# Reshaping a minibinder against translation initiation factor 1

The target was translation initiation factor 1 from an unclassified member of the Klosneuvirinae, or possibly one domain of it. Its binding site combined a hydrophobic patch with lysines, glutamates and exposed loop backbone.

Target sequence: MTSQNIDQCEIHIKIKKRTGNTYLTYVENLDKIELSKGENVNEFLKKITKFFKKSFMCGAFIEENEKGSKIIVMNGDHRQKLKELLIDKKIVQENQIKIHGF

Starting binder, 92 residues: MKEAERYLERAADLSAEMYSAAKAGDRERLKSLLIDTNATVVRFRRAVEEERERAERNGESEEYMDEVGFFEFLASRYEGILEKFEKYYRNN

The predicted pose of the binder on its target:
């Protein structure tokens, strides 16, 4: 049985204090969602980053970690509103999202 | 794009049910859900394609065309989920 083929990826939404009272929101694992064969996940990440910029009227960009995983970084603390947006737009399900504090 | 939104909502619900059925080992339920999901995803893709054609004919704004592109991505997403469950069903 290959039950691990049916598992859902976990989407992690974290914040990091930048300076003073400012924060950055980090969105991890969106590059690991299921897409139809042949789709370019990098193009998806570009589209969703543009959508985040518009939706939150904030700066946003894609970083790459040392393992090649893509992370979306956003100015401000958008954790709860971002979770609501991802669910509302049917990008992921609520049980896939993990919000991390502070 | 209201028709596409209705199919999207249905596809998301069916996806959640497919995960539940697979986790429970309920093969008959999963088979029924796969049939419904396949039909829904095909209709979703069709509705999005029709909307792109309409929007192009009408010269809609670039902002609107970005939204259509986002729905095309969502079609790819649910097609991918369907493909995953079809493979799972064949192998179990």
């Amino acid at each position: 049985m290959t039950s691990q083929n049916i598992d859902q990826c976990e989407i992690h939404i974290k914040i990091k204090k930048r300076t003073g009272n400012t924060y950055l929101t980090y969105v991890e694992n969106l590059d690991k969602i299921e897409l139809s064969k042949g789709e370019n996940v990098n193009e998806f990440l570009k589209k969703i980053t543009k959508f985040f910029k518009k939706s939150f009227m904030c700066g946003a960009f894609i970083e790459e970690n040392e393992k090649g995983s893509k992370i979306i970084v956003m100015n401000g603390d958008h954790r709860q509103k971002l979770k609501e947006l991802l669910i509302d737009k049917k990008i992921v399900q609520e049980n896939q999202i993990k919000i991390h504090g502070f | 794009m209201k028709e596409a939104e209705r199919y999207l909502e249905r596809a998301a619900d069916l996806s959640a049910e497919m995960y539940s059925a697979a986790k429970a080992g309920d093969r008959e339920r999963l088979k029924s859900l796969l049939i419904d999901t396949n039909a829904t995803v095909v209709r979703f893709r069709r509705a999005v394609e029709e909307e792109r054609e309409r929007a192009e004919r009408n010269g809609e704004s670039e902002e609107y065309m970005d939204e259509v592109g986002f729905f095309e991505f969502l079609a790819s997403r649910y097609e991918g989920i369907l493909e995953k469950f079809e493979k799972y069903y064949r192998n179990n």

The binder's third helix made most of the contacts, laying Phe70, Phe73 and Leu74 across target Ile33, Leu35, Phe44, Phe51 and Ile91.

All structures and binding outcomes here were computed predictions, not measurements. Each design was built from and compared with the parent, the best design up to that point. Its swaps were kept only if it improved on that parent.

## 1. Asp66→Glu/Arg77→Asp

Against the parent, Asp66→Glu/Arg77→Asp was predicted to lose heavily on binding. Arg77 had formed a salt bridge with target Glu34 and hydrogen bonds to nearby backbone, whereas Asp77 hardly reached the surface. Since Glu66 retained the bridge to target Lys50, the short acid at 77 was the likelier culprit.

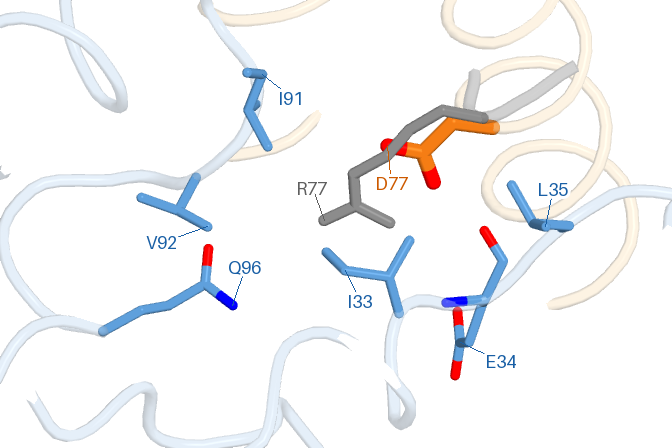
Arg77→Asp is shown near target Ile33, Glu34 and Ile91, with the old side chain gray, the new one orange and target residues blue. Throughout, dashed lines are the polar contacts of just the one model drawn; only those that persist from model to model count as bonds in the text.

## 2. Asp66→Glu/Ser76→Asp

Introducing Asp66→Glu/Ser76→Asp brought a decline in predicted binding. Asp76 preserved the backbone hydrogen bond with target Ser36 but set a negative charge beside target Glu39, suggesting repulsion. Meanwhile, position 66 switched its salt bridge from target Lys50 to Lys54.

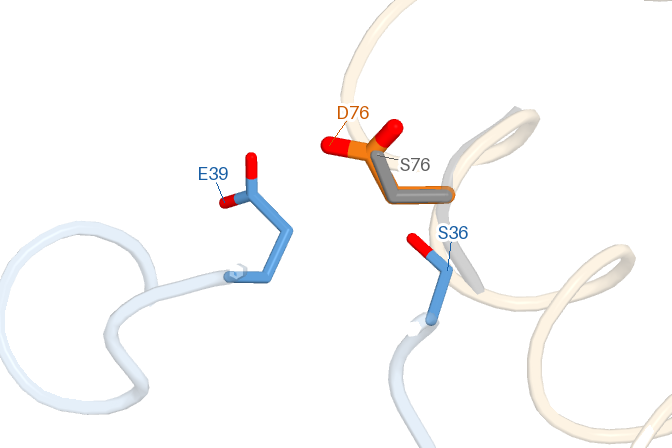
Ser76→Asp is shown with target Ser36 and Glu39.

## 3. Asp66→Glu/Phe85→Trp

Once Asp66→Glu/Phe85→Trp was made, the binder was expected to grip about as tightly as the parent. Glu66 bridged target Lys50 and Lys54, while Trp85 only grazed target Ile6, where Phe85 had rested. Glu66 thus seemed tolerable, pointing to its partner swaps in the earlier losses.

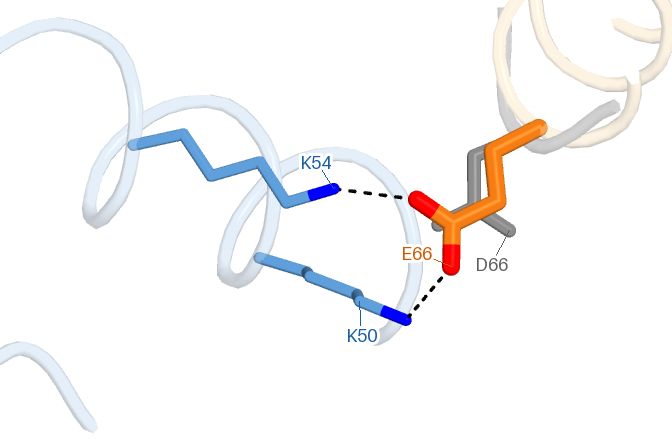
Asp66→Glu appears beside target Lys50 and Lys54.

## 4. Ala24→Glu/Leu74→Gln

Ala24→Glu/Leu74→Gln fell far behind the parent in modelled binding. Position 24 made no lasting contact. Gln74 stayed against target Ile91 and added hydrogen bonds to the target backbone, but binder Arg77 lost its hold on target Glu34. The new bonds apparently could not repay that loss and the removal of a hydrophobic side chain.

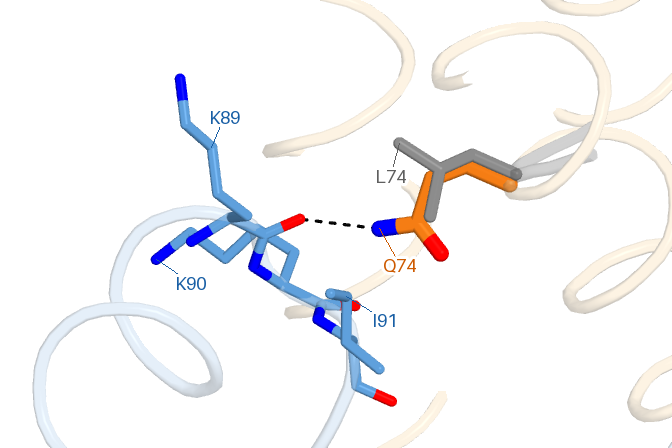
Leu74→Gln is drawn with target Lys89, Lys90 and Ile91.

## 5. Glu17→Gln/Glu50→Gln

Introducing Glu17→Gln/Glu50→Gln gave no real shift in predicted binding. These positions, on the binder's first and second helices, had no steady hold on the target before or after, so their charges probably mattered little.

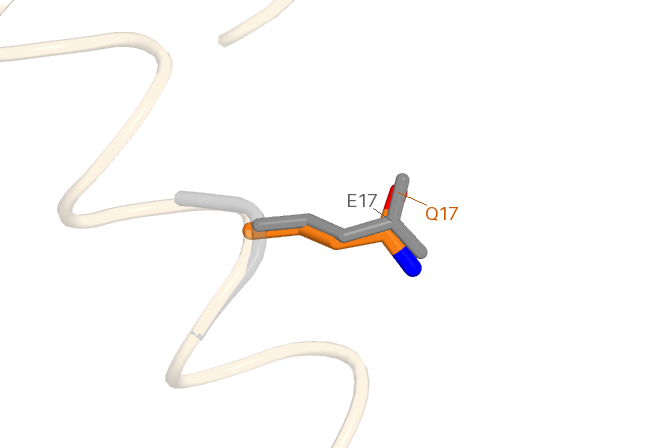
Glu17→Gln is shown with no target residue near enough to draw.

## 6. Ala12→Glu/Tyr19→Leu

With Ala12→Glu/Tyr19→Leu in the first helix, the computed grip was much looser than the parent's. Glu12 gained a salt bridge with target Lys90. Tyr19 had covered target Ile6 and Gln8, but leucine reached only Ile6. Losing the broad ring may have outweighed the new charge pair.

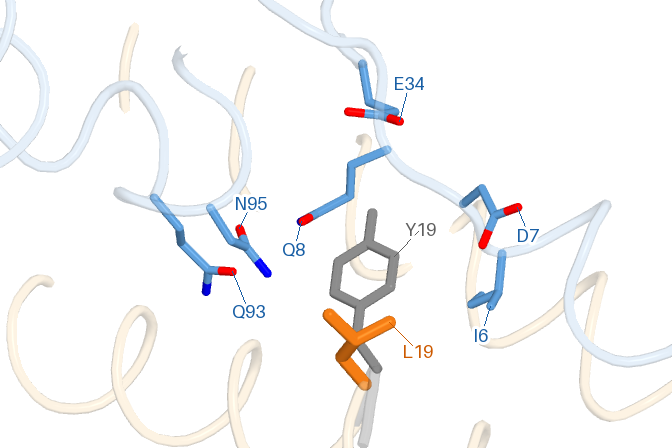
Tyr19→Leu appears near target Ile6 and Gln8.

## 7. Arg27→Lys/Gly80→Asn

Against the parent, Arg27→Lys/Gly80→Asn lost badly on predicted binding. The design could not be placed reliably on the target, leaving its contacts unknown. Arg27 had made no stable contact, while Gly80 had skimmed target Glu34, Leu35 and Ser36, where a side chain might not fit.

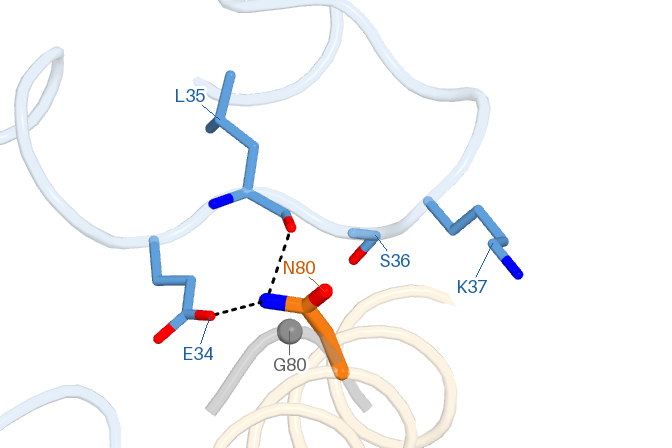
Gly80→Asn is shown by target Glu34, Leu35, Ser36 and Lys37.

## 8. Asp66→Arg/Phe73→Tyr

Introducing Asp66→Arg/Phe73→Tyr produced a steep decline in predicted binding. No trustworthy bound arrangement emerged. Arginine may have repelled target Lys50, the former partner of Asp66, or the tyrosine hydroxyl may have been a poor match for target Ile33, Leu35 and Phe44.

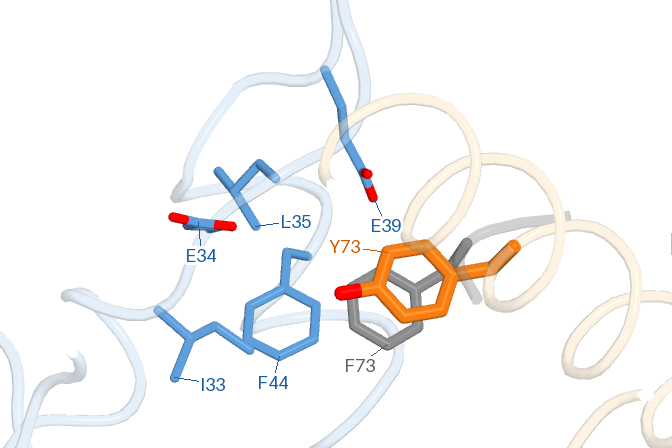
Phe73→Tyr is drawn with target Ile33, Leu35 and Phe44.

## 9. Arg77→Ile/Glu83→Arg/Phe85→Asn

Once Arg77→Ile/Glu83→Arg/Phe85→Asn was made, the binder was predicted to grip more tightly than the parent. Ile77 gave up arginine's polar bonds and nestled against target Ile33 and Phe44. Arg83 took over the salt bridge to target Glu34 and bonded to the backbone of target Leu35, while Asn85 still touched target Ile6.

Dividing hydrophobic packing and charge pairing between positions plausibly helped, though no swap was tested alone. This design became the parent.

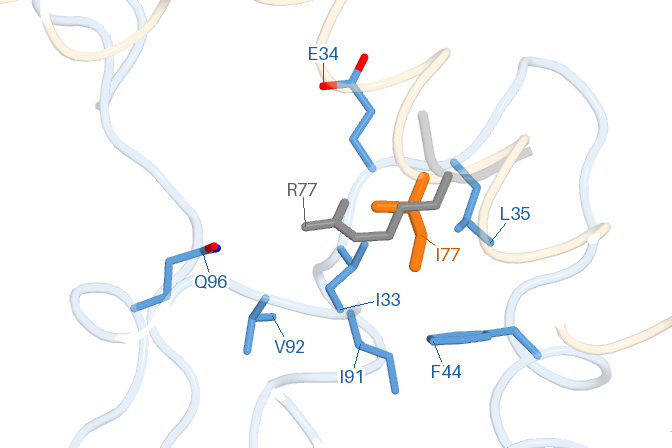
Arg77→Ile appears among target Ile33, Glu34, Phe44 and Ile91.

## 10. Arg45→Gly/Asp66→Ile

Arg45→Gly/Asp66→Ile trailed the new parent by a wide margin in modelled binding. Ile66 forfeited the salt bridge to target Lys50, and binder Arg83 lost its bridge to target Glu34. Arg45 had only brushed target Ser36, but glycine could also have destabilized the second helix.

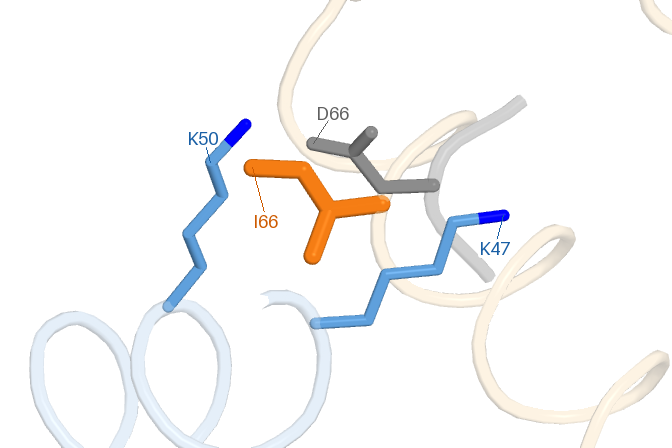
Asp66→Ile is shown with target Lys47 and Lys50.

## 11. Asp66→Glu/Lys84→Phe

Introducing Asp66→Glu/Lys84→Phe led to a sharp drop in predicted binding. The binder's placement was too uncertain to read contacts from. Because Glu66 had been tolerated earlier, suspicion fell on Phe84, whose ring could not reproduce lysine's hydrogen bond to the backbone of target Asp7.

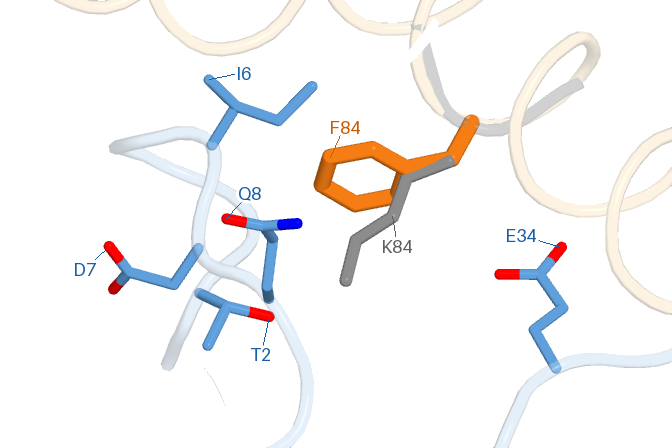
Lys84→Phe is overlaid on the parent's pose near target Ile6, Asp7 and Glu34.

## 12. Phe73→Trp/Leu74→Gln/Ser76→Met

After Phe73→Trp/Leu74→Gln/Ser76→Met, the expected grip was far looser than the parent's. Trp73 added contact with target Leu35, but Gln74 left target Ile91 and Met76 lacked the hydroxyl that had bonded to target Ser36. Binder Arg83 also lost its polar bonds to that loop, perhaps through crowding.

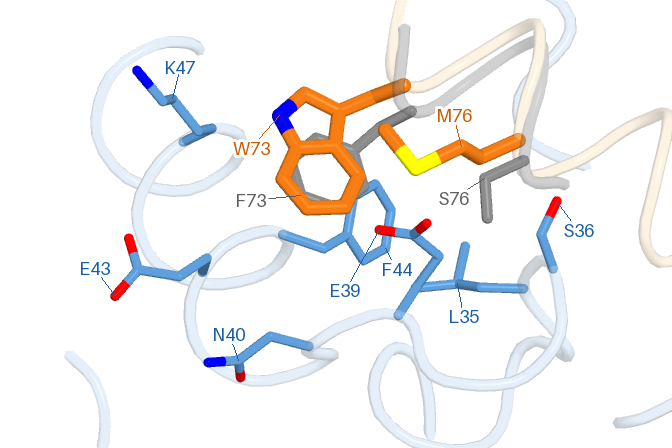
Phe73→Trp/Ser76→Met is drawn with target Leu35, Ser36, Glu39 and Phe44.

## 13. Glu62→Leu/Glu63→Gln/Phe73→Tyr

Against the parent, Glu62→Leu/Glu63→Gln/Phe73→Tyr was predicted to lose heavily. No dependable complex was obtained. Glu62 had made no steady contact, whereas neutralizing Glu63 removed the charge paired with target Lys54. Tyr73 had now featured in two poorly placed designs, which implicated it without isolating it.

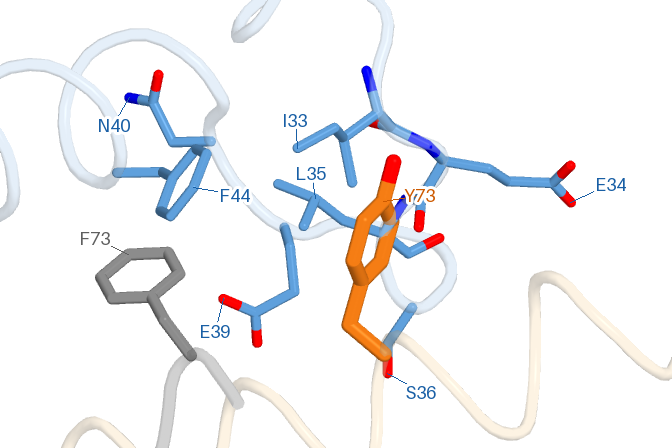
Phe73→Tyr is overlaid on the parent's pose near target Leu35, Glu39 and Phe44.

## 14. Ala12→Ser/Asn92→Thr

Introducing Ala12→Ser/Asn92→Thr left computed binding essentially unchanged. Serine, nearly as small as alanine, still lay against target Lys90, and the binder's last residue stayed out of the interface.

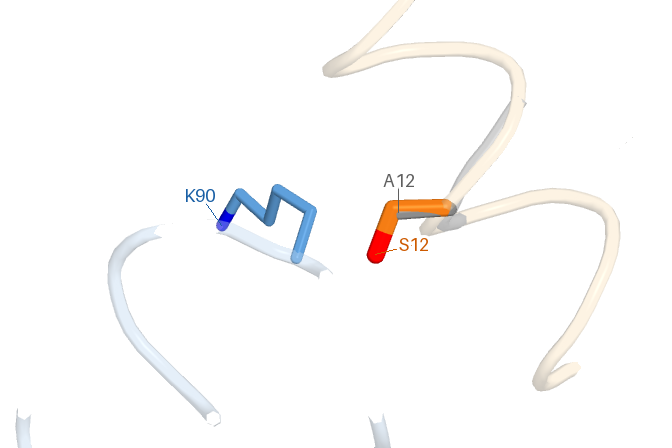
Ala12→Ser appears beside target Lys90.

## 15. Leu74→Glu/Ile77→Met

Once Leu74→Glu/Ile77→Met was made, the modelled grip was much weaker than the parent's. Glu74 largely withdrew from target Ile91, while Met77 kept target Ile33 and traded target Phe44 for Ile91. As with glutamine earlier, a polar side chain seemed a poor substitute for Leu74.

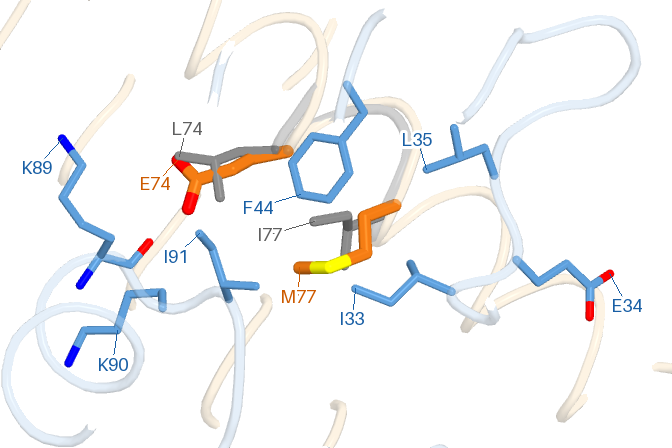
Leu74→Glu/Ile77→Met is shown with target Ile33, Phe44, Lys90 and Ile91.

## 16. Phe73→Ala/Ser76→Ala

Against the parent, Phe73→Ala/Ser76→Ala won on predicted binding. Ala73 still touched target Phe44 and Lys47, and Ala76 held target Ser36 through its backbone despite losing the hydroxyl. Binder Phe70 gained contact with target Ile48, binder Ile77 reached target Ile91, and binder Glu72 paired with target Lys47.

Smaller side chains may have let the helix settle more snugly, to their neighbors' benefit. This design became the parent.

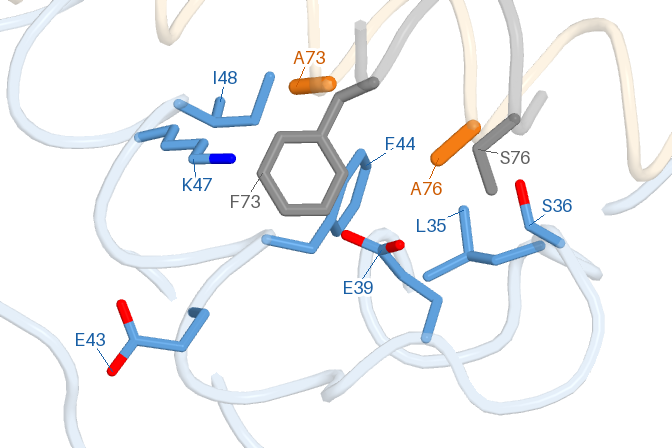
Phe73→Ala/Ser76→Ala appears with target Ser36, Phe44, Lys47 and Ile48.

## 17. Phe70→Met/Leu74→Lys/Tyr78→Arg

Introducing Phe70→Met/Leu74→Lys/Tyr78→Arg lowered predicted binding. Met70 kept most of phenylalanine's contacts and Lys74 bonded to the backbone of target Lys89, but Arg78 lost tyrosine's packing against target Lys90. Binder Ala76 also lost its backbone pairing with target Ser36. Extra positive charge near the target's lysines may have contributed.

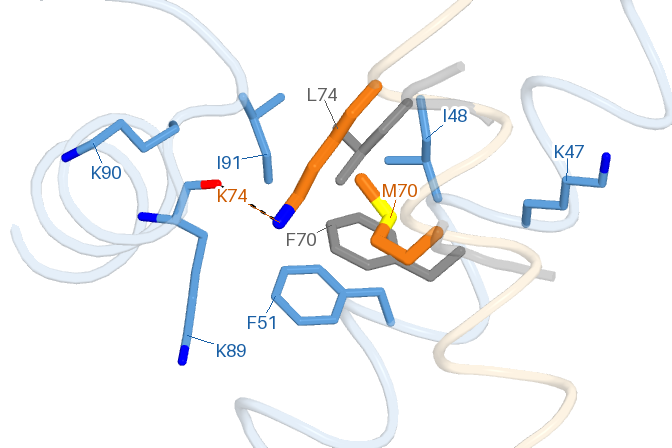
Phe70→Met/Leu74→Lys is drawn with target Ile48, Phe51, Lys89 and Ile91.

## 18. Ala76→Lys/Tyr88→Leu

With Ala76→Lys/Tyr88→Leu, the binder was expected to grip far more loosely than the parent. Lys76 gained a salt bridge to target Glu39, but lost the bonds to target Ser36 and approached the like charge of target Lys47. Leu88 touched target Gln4 instead of Met1 and Ile6. Either swap could have been responsible.

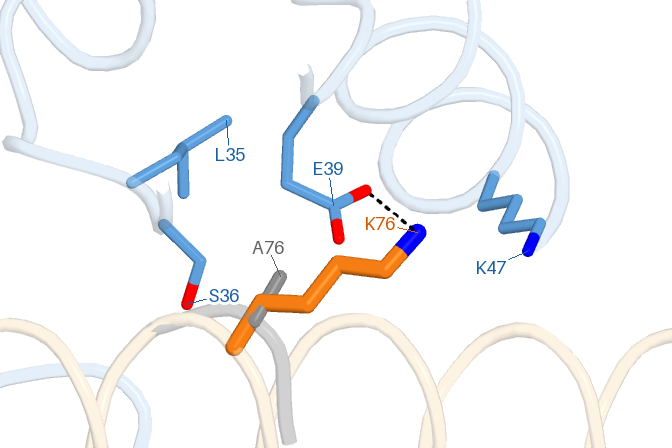
Ala76→Lys is shown with target Leu35, Ser36, Glu39 and Lys47.

## What this target wants

Design 16 was the best overall, with far better predicted binding than the start. It carried Phe73→Ala/Ser76→Ala/Arg77→Ile/Glu83→Arg/Phe85→Asn.

Final sequence: MKEAERYLERAADLSAEMYSAAKAGDRERLKSLLIDTNATVVRFRRAVEEERERAERNGESEEYMDEVGFFEALAAIYEGILRKNEKYYRNN

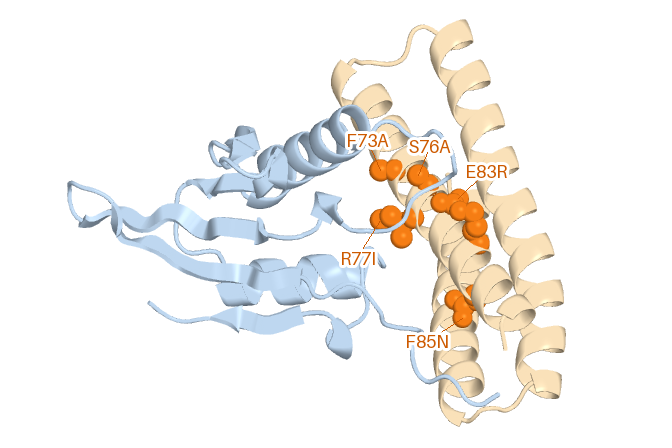
The final complex shows the target in pale blue and the binder in pale orange, with side chains changed from the start as orange spheres.

The predictions favored a hydrophobic center on the binder's third helix, with Phe70, Leu74 and Ile77 covering target Ile33, Phe44, Ile48, Phe51 and Ile91. Alongside it, they favored small residues at binder positions 73 and 76, with the backbone of 76 bonded to target Ser36.

Around that center, the preferred design matched charges: acids at binder positions 63, 66, 67 and 72 faced target Lys47, Lys50 and Lys54, while binder Arg83 and Lys87 faced target Glu34. Binder Tyr19, Lys84 and Tyr88 held the target's N-terminal stretch, and binder Tyr78 held target Lys90.

Predicted binding fell in designs with polar residues at binder position 74, larger aromatics at 73, long or charged residues at 76, aspartate at 77, asparagine at 80, phenylalanine at 84, leucine at 19 or 88, or no acid at 66. Because swaps always came in groups, these remain inferences. A new salt bridge or hydrogen bond was often not enough when existing contacts were lost along with it.